# Substitutions in a nanobody against a tail assembly chaperone

The nanobody covers a mostly helical face of the tail assembly chaperone, where exposed leucine, valine and phenylalanine side chains lie among polar ones, and it reaches onto an adjoining acidic loop.

Target sequence: MTAFTLDDIRAYAEEKYADVTITLPDAERESGEFKVVMLNPLRLGKEARDEVSRLQAVLDKNKDADEEDDVDQEAVLREVLGTVCERPIQGEKLNAALSDLTMVAAVFDKYTKGTSAGEA

Starting nanobody: QVQLVESGGGLVQAGGSLRLSCAASGFTSGILRDAWFRRAPGKEREFVAAIEWIFGNTFYTDSVKGRFTISRDHAKNTVSLQMNSLRPEDTAVYYCATKIVFRRGKYWGQGTRVTVSA

Folding the sequences together gives this model.
């Protein structure tokens, strides 16, 4: 019988339920870099999970109808991206660095694909 | 040129199963939500199931709960609908619909026909 140590469990969870990391330039740091960690949805605290669920519901209104809605998608997606960050300052710096819609879309795509790697 | 291609439709006896798939391509932004709708003969198109792409929460119309399962594959940009315990009233053309980041409206496939015989 093979034991599955606590360290083995942690390593498996980190591989299966990966976070997404983005590195931003930051001249004020010795490394020149600031790391943004966007947490896997399963690692979000209760408040963050509730807020992401609320924001997803805003994006999903009219889910049963064909009608367009008047949702400010950029604002909602930026709020999602900030809410999933490990620390609030990371979300602030990330959103400040995302200067246009294509960058917001790219980070959202990277986040959803990167956090789903272990969830089939 | 966004393209949605459904597959998996066919003829099946009541009580049987089918799995529909929808492959999405032609865009570089992400997907917010995928859904399946159906149109039965002589009826309006109706919502069947949906899945959101952040948490994977699923939603179903009451008549299919417990029998149908929507799922997604992020790597392939595909959404699937597993239909179990099929009934004649499930007979319809099934359409996938995708809501794409920063694109207005929903994008629709051409549909795949499902026929459930008694």
């Amino acid at each position: 019988m093979t034991a599955f140590t606590l360290d083995d469990i942690r390593a498996y969870a980190e591989e299966k339920y990966a976070d997404v990391t983005i590195t931003l330039p930051d001249a004020e740091r010795e490394s020149g870099e600031f790391k943004v960690v966007m947490l896997n949805p399963l690692r979000l605290g209760k408040e963050a999970r509730d807020e992401v669920s609320r924001l997803q519901a805003v994006l999903d209104k009219n889910k049963d109808a064909d009608e367009e809605d008047d949702v400010d998608q950029e604002a909602v997606l930026r709020e999602v991206l900030g809410t999933v960050c490990e620390r609030p300052i990371q979300g602030e710096k990330l959103n400040a660095a995302l200067s246009d819609l294509t960058m917001v879309a790219a980070v959202f795509d990277k986040y959803t694909k990167g956090t789903s790697a272990g969830e089939a | 040129q966004v393209q949605l291609v459904e597959s998996g439709g066919g003829l099946v006896q009541a009580g049987g199963s089918l799995r529909l798939s929808c492959a999405a391509s032609g865009f570089t932004s992400g997907i917010l939500r995928d859904a399946w709708f159906r149109r039965a003969p002589g009826k309006e198109r109706e919502f069947v199931a949906a899945i959101e792409w952040i948490f994977g929460n699923t939603f179903y119309t009451d008549s299919v709960k417990g029998r149908f399962t929507i799922s997604r594959d992020h790597a392939k940009n595909t959404v699937s609908l597993q239909m179990n315990s099929l009934r004649p009233e499930d007979t319809a053309v099934y359409y996938c619909a995708t809501k794409i980041v920063f694109r207005r409206g929903k994008y629709w496939g051409q549909g795949t026909r499902v026929t459930v015989s008694a």

Every structure and outcome here reflects how a prediction model sees the interface, and none comes from an experiment. Numbering is sequential along each chain, not by an antibody scheme. Each design is built on the best so far, called the reference, which at first is the starting nanobody.

## Gly30Tyr and Leu32Thr

Both positions lie in CDR1, where Gly30 grazes the target's Asp109 and Leu32 rests on its Phe108. The design ranks worse than the reference, and its docking is uncertain. Crowding at position 30 or lost hydrophobic contact at 32 could be responsible, but the pair cannot separate them.

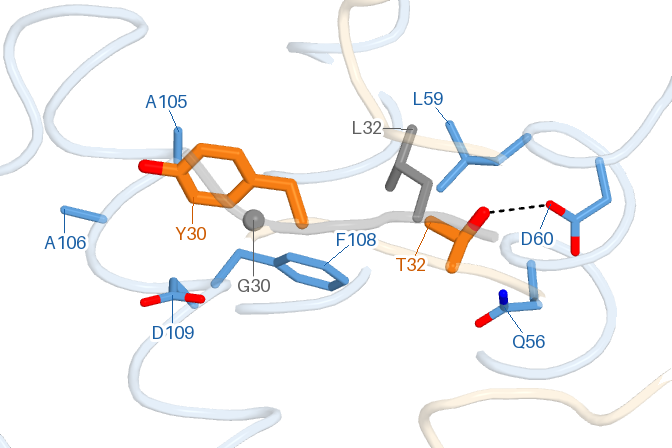
Gly30Tyr and Leu32Thr near target Leu59, Phe108 and Asp109, with old side chains gray, new ones orange and target residues blue. The close-ups each come from a single predicted structure, whose polar contacts are dashed; the text goes by what most predictions agree on, which may be fewer bonds.

## Gly30Lys

Here Gly30, at the edge of target Asp109, changes alone. The result scores below the reference. Lysine might be expected to pair with the aspartate, but no reliable pose emerges, and there may be little room for a side chain.

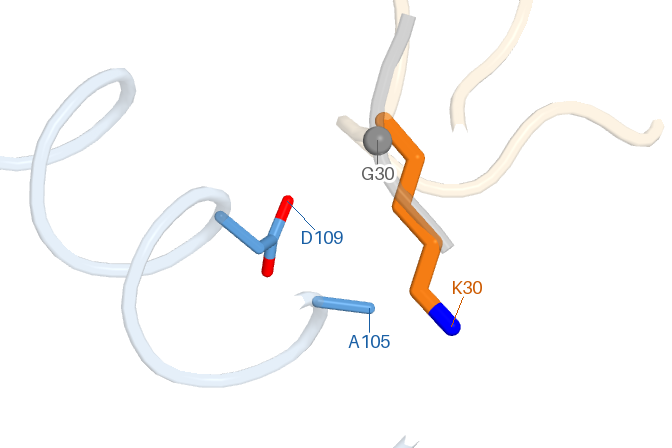
Gly30Lys beside target Ala105 and Asp109.

## Arg33Gln and Arg104Lys

Arg33 in CDR1 forms a salt bridge with target Asp60, while Arg104 in CDR3 lies against target Glu68. Predicted affinity increases, and this design becomes the reference. Gln33 contacts the target's Asp60 and Lys63, and Lys104 hardly reaches Glu68. The binder's Ile54 also gains a backbone hydrogen bond to target Gln56 and contact with Val80. Removing a positive charge near Lys63 may help, though neither substitution can be credited alone.

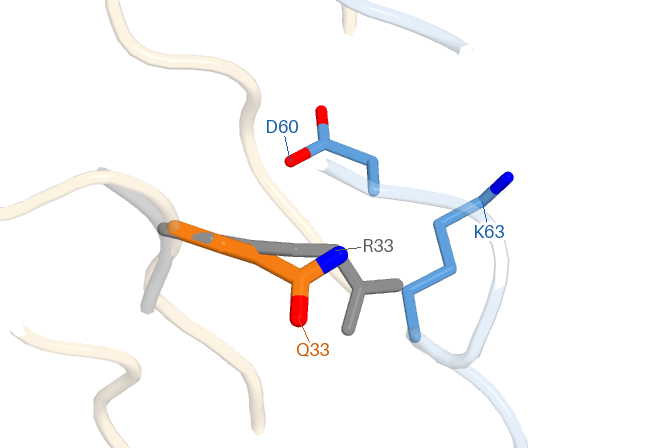
Arg33Gln with target Asp60 and Lys63.

## Phe102Tyr

Phe102 in CDR3 nestles among target Gln73, Glu74, Leu77, Leu101, Val104 and Ala105, its backbone hydrogen-bonded to Gln73. Adding a hydroxyl is predicted to destabilize the complex greatly. The nanobody can no longer be placed with confidence, perhaps because the site cannot accommodate a longer rigid side chain.

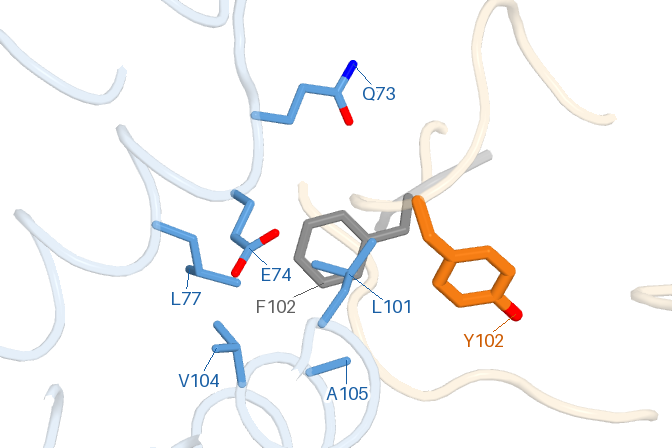
Phe102Tyr among target Gln73, Leu77, Leu101 and Val104.

## Trp53Tyr

Trp53 in CDR2 leans on target Thr112. With tyrosine the design ranks far better and takes over as the reference. Tyr53 keeps the Thr112 contact, while the binder's Leu32 leaves target Gln73, and its Ile54 loses both target Val52 and the hydrogen bond to Gln56. A smaller ring with a polar tip may fit more easily, but the contacts do not explain so large a gain.

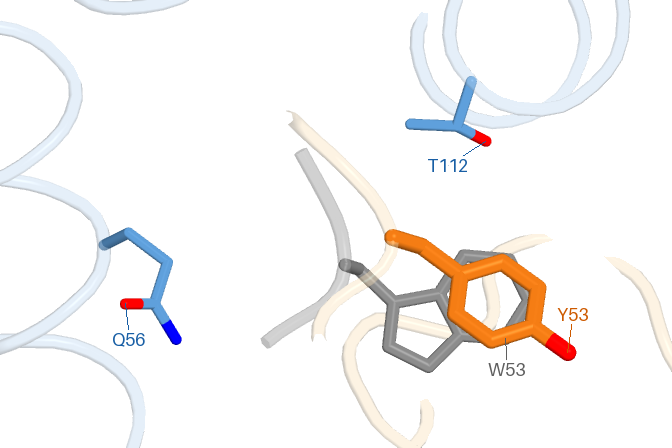
Trp53Tyr with target Gln56 and Thr112.

## Tyr53Phe

This substitution removes only the hydroxyl from Tyr53, the ring against target Thr112. Predicted binding is weaker, so tyrosine stays. Phe53 leaves Thr112 and just brushes target Gln56. The binder's Leu32 and Ile54 regain target Gln73 and Val52, respectively, but Ile54 loses Phe108, and framework His74 loses its hydrogen bond to target Ser116. The hydroxyl seems to help position the ring.

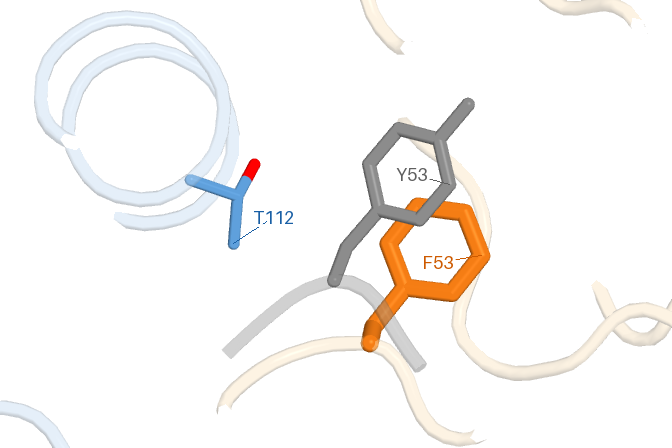
Tyr53Phe next to target Thr112.

## Lys99His

Lys99 in CDR3 makes only glancing contact with target Leu59. Histidine here scores far below the reference. It settles against target Lys63, and framework Phe37 loses contact with target Asp64. Lysine's charge or flexibility probably matters beside this acidic loop more than its sparse contacts suggest.

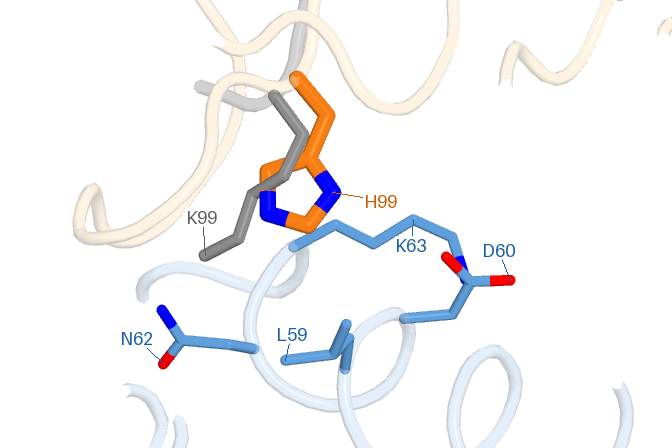
Lys99His near target Leu59, Asp60, Asn62 and Lys63.

## Phe55Ser

Phe55 in CDR2 spreads over target Pro41, Leu44, Arg49, Val52 and Ser53. With serine, predicted affinity decreases sharply, and the model finds no convincing arrangement of the chains. A small polar side chain presumably cannot cover the largely nonpolar patch that the ring buries.

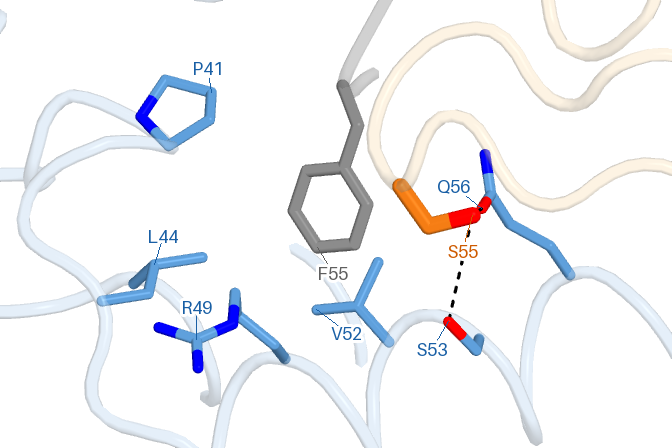
Phe55Ser against target Pro41, Leu44, Arg49 and Val52.

## Glu52Asn

Glu52 in CDR2 lies along target Gln56, and in the starting complex it is close to the like charge of target Asp60. The asparagine design ranks worse. Asn52 keeps Gln56 and adds a hydrogen bond to Asp60, while the binder's His74 loses its bond to target Ser116. The local contacts look favorable and do not account for the drop.

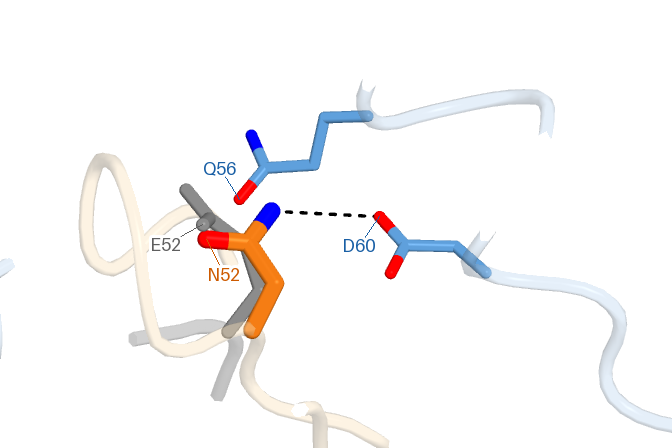
Glu52Asn with target Gln56 and Asp60.

## Gln33Leu

In the current reference, Gln33 of CDR1 only skims target Asp60. Leucine is predicted to stabilize the complex and is carried forward. It fits against both Asp60 and Lys63 of the target, probably using the hydrocarbon portions of their side chains. A charged surface need not call for a charged partner.

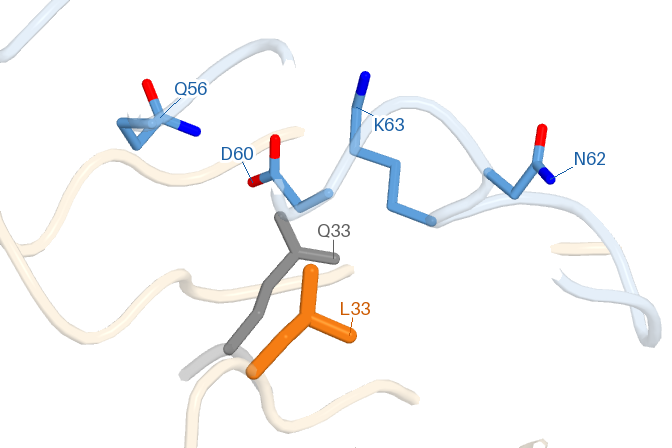
Gln33Leu near target Gln56, Asp60 and Lys63.

## Lys99Pro

With Leu33 in place, the binder's Lys99 donates a hydrogen bond to the backbone of target Leu59. Predicted binding is much weaker with proline, and the pose is unresolved. Proline cannot supply that bond, and its constrained backbone may also distort CDR3.

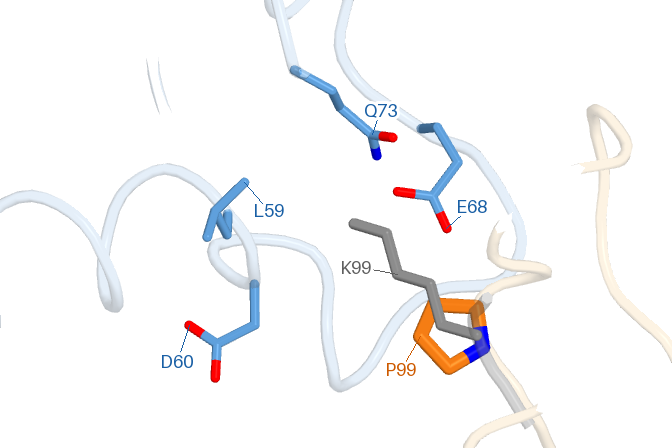
Lys99Pro, laid onto the reference pose, near target Leu59, Asp60, Glu68 and Gln73.

## Glu52Leu and Lys99Ser

This design replaces Glu52, which contacts target Gln56, and Lys99, which bonds to the backbone of target Leu59. It ranks far worse and gives no dependable geometry. Serine is probably too short to reach that backbone, although the leucine may contribute too.

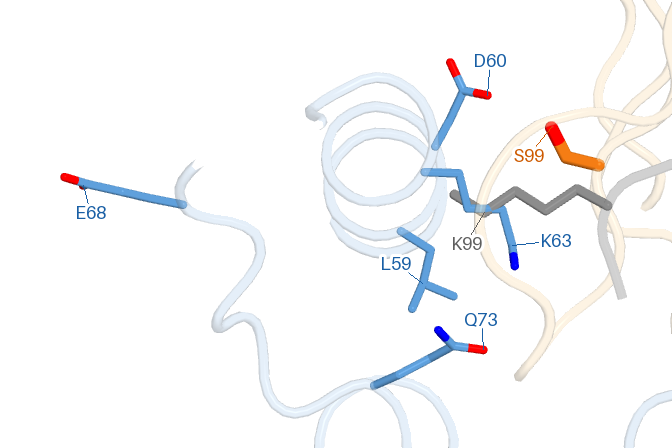
Lys99Ser near target Leu59, Asp60, Lys63 and Glu68.

## Gly30Leu

The backbone of Gly30 in CDR1 now hydrogen-bonds to target Asp109. Leucine scores far below the reference. It contacts target Phe108 and Asp109, but that bond disappears, as do those from binder Thr28 to target Lys113 and binder His74 to target Ser116. In CDR2, Phe55 loses target Ser53, while Glu52 bonds to target Gln56 but approaches the like charge of Asp60. Glycine probably lets CDR1 lie close to the helix in a way that bulkier residues prevent.

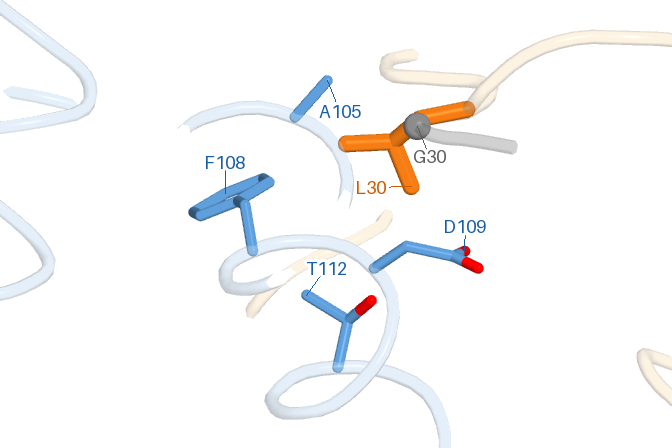
Gly30Leu against target Ala105, Phe108, Asp109 and Thr112.

## Val101His

Val101 in CDR3 sits among target Leu77, Ala105 and Phe108. Histidine brings a large decrease in predicted affinity, with no trustworthy pose to inspect. Its larger, polar ring is probably a poor match for this compact hydrophobic site.

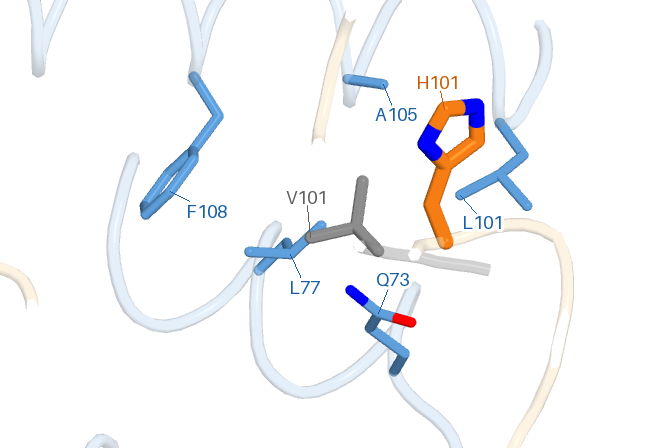
Val101His among target Leu77, Ala105 and Phe108.

## Phe102Glu

An acid replaces the CDR3 ring that lies between target Gln73, Glu74 and Leu77 on one side and Leu101, Val104 and Ala105 on the other. The design ranks worse. Glu102 retains only the backbone bond to Gln73 and contact with Leu101, suggesting that lost packing is the cost. Elsewhere, binder Lys99 gains a hydrogen bond to target Asn62, binder Thr28 and His74 lose theirs, and binder Asp73 nears the like charge of target Glu119. The contacts do not show why the penalty is milder than tyrosine's.

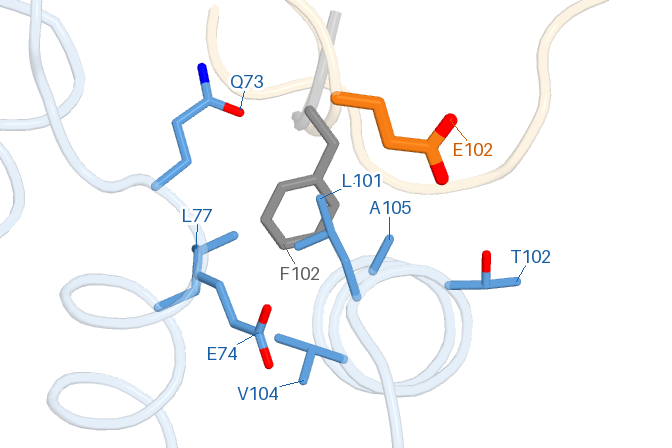
Phe102Glu among target Gln73, Glu74, Leu77 and Leu101.

## Ile54Phe and Lys106Tyr

Ile54 in CDR2 touches target Gln56, Val80 and Phe108. Lys106 in CDR3 lies against target Lys63 and hydrogen-bonds to the backbone of Asn62 and Ala65. Together the substitutions are predicted to destabilize the complex severely.

Phe54 trades Gln56 for target Val52, Tyr111 and Thr112, and Tyr106 bonds instead to target Lys63 and Asp66. Binder Leu33 loses target Asp60, and the bond from binder Lys99 shifts from target Leu59 to Asn62. The larger rings may displace their neighbors, but their effects cannot be separated.

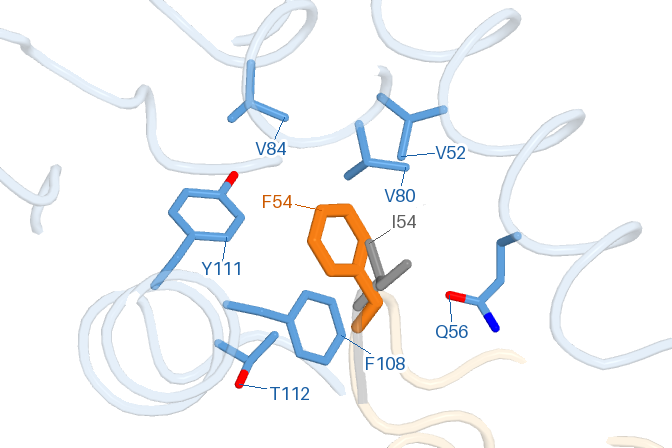
Ile54Phe among target Val52, Val80, Phe108 and Tyr111.

## Tyr53Asp

Aspartate replaces the CDR2 tyrosine that rests on target Thr112. Predicted binding is far weaker. Asp53 still touches Thr112 and even hydrogen-bonds to it, and binder Ile54 and Phe55 pick up target Val52 and Leu44, though binder His74 loses its bond to target Ser116. A hydrogen bond apparently cannot make up for exchanging the ring for a charge.

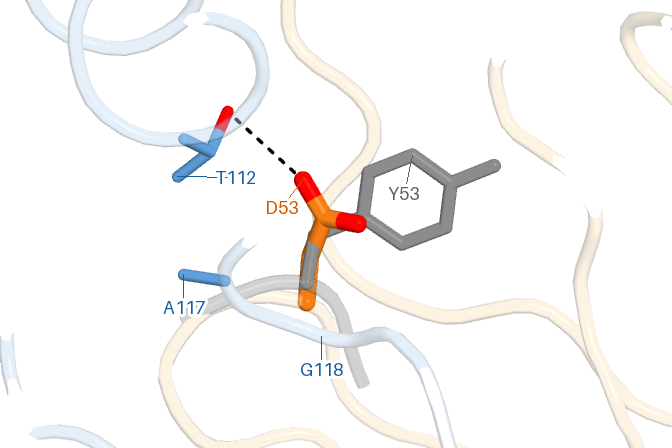
Tyr53Asp near target Thr112, Ala117 and Gly118.

## What this target wants from a binder

The best design is the reference established by Gln33Leu. It differs from the start by Arg33Leu, Trp53Tyr and Arg104Lys, ranks far better, and has a confidently predicted interface.

Final nanobody: QVQLVESGGGLVQAGGSLRLSCAASGFTSGILLDAWFRRAPGKEREFVAAIEYIFGNTFYTDSVKGRFTISRDHAKNTVSLQMNSLRPEDTAVYYCATKIVFRKGKYWGQGTRVTVSA

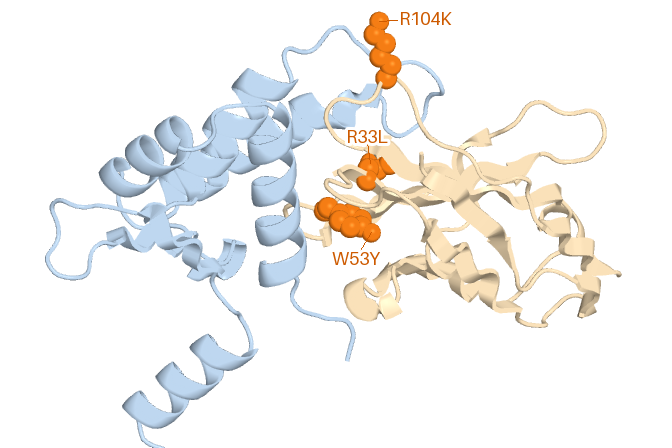
The whole final complex, with the target pale blue, the binder pale orange and the side chains from Arg33Leu, Trp53Tyr and Arg104Lys as orange spheres.

The predictions favor closely fitted hydrophobic side chains over the helices: binder Phe55 on target Pro41 and Val52, and binder Val101 and Phe102 around target Leu77 and Ala105. The binder's Leu32 and Ile54 cover target Phe108, although neither is varied alone. Tyrosine is the preferred residue at binder position 53, and leucine at 33, while Lys104 has no demonstrated benefit of its own.

Around this core, the predictions favor hydrogen bonds involving backbone atoms: binder Gly30 close against target Asp109, and binder Lys99 and Lys106 reaching the target's main chain in and just before the acidic loop, though Lys106 is changed only in a pair. They also prefer glutamate to asparagine at binder position 52. They disfavor bulk at 30, replacement of the lysine at 99, and more polar residues at 55, 101 and 102. Added contacts are a poor guide when they come at the expense of existing ones.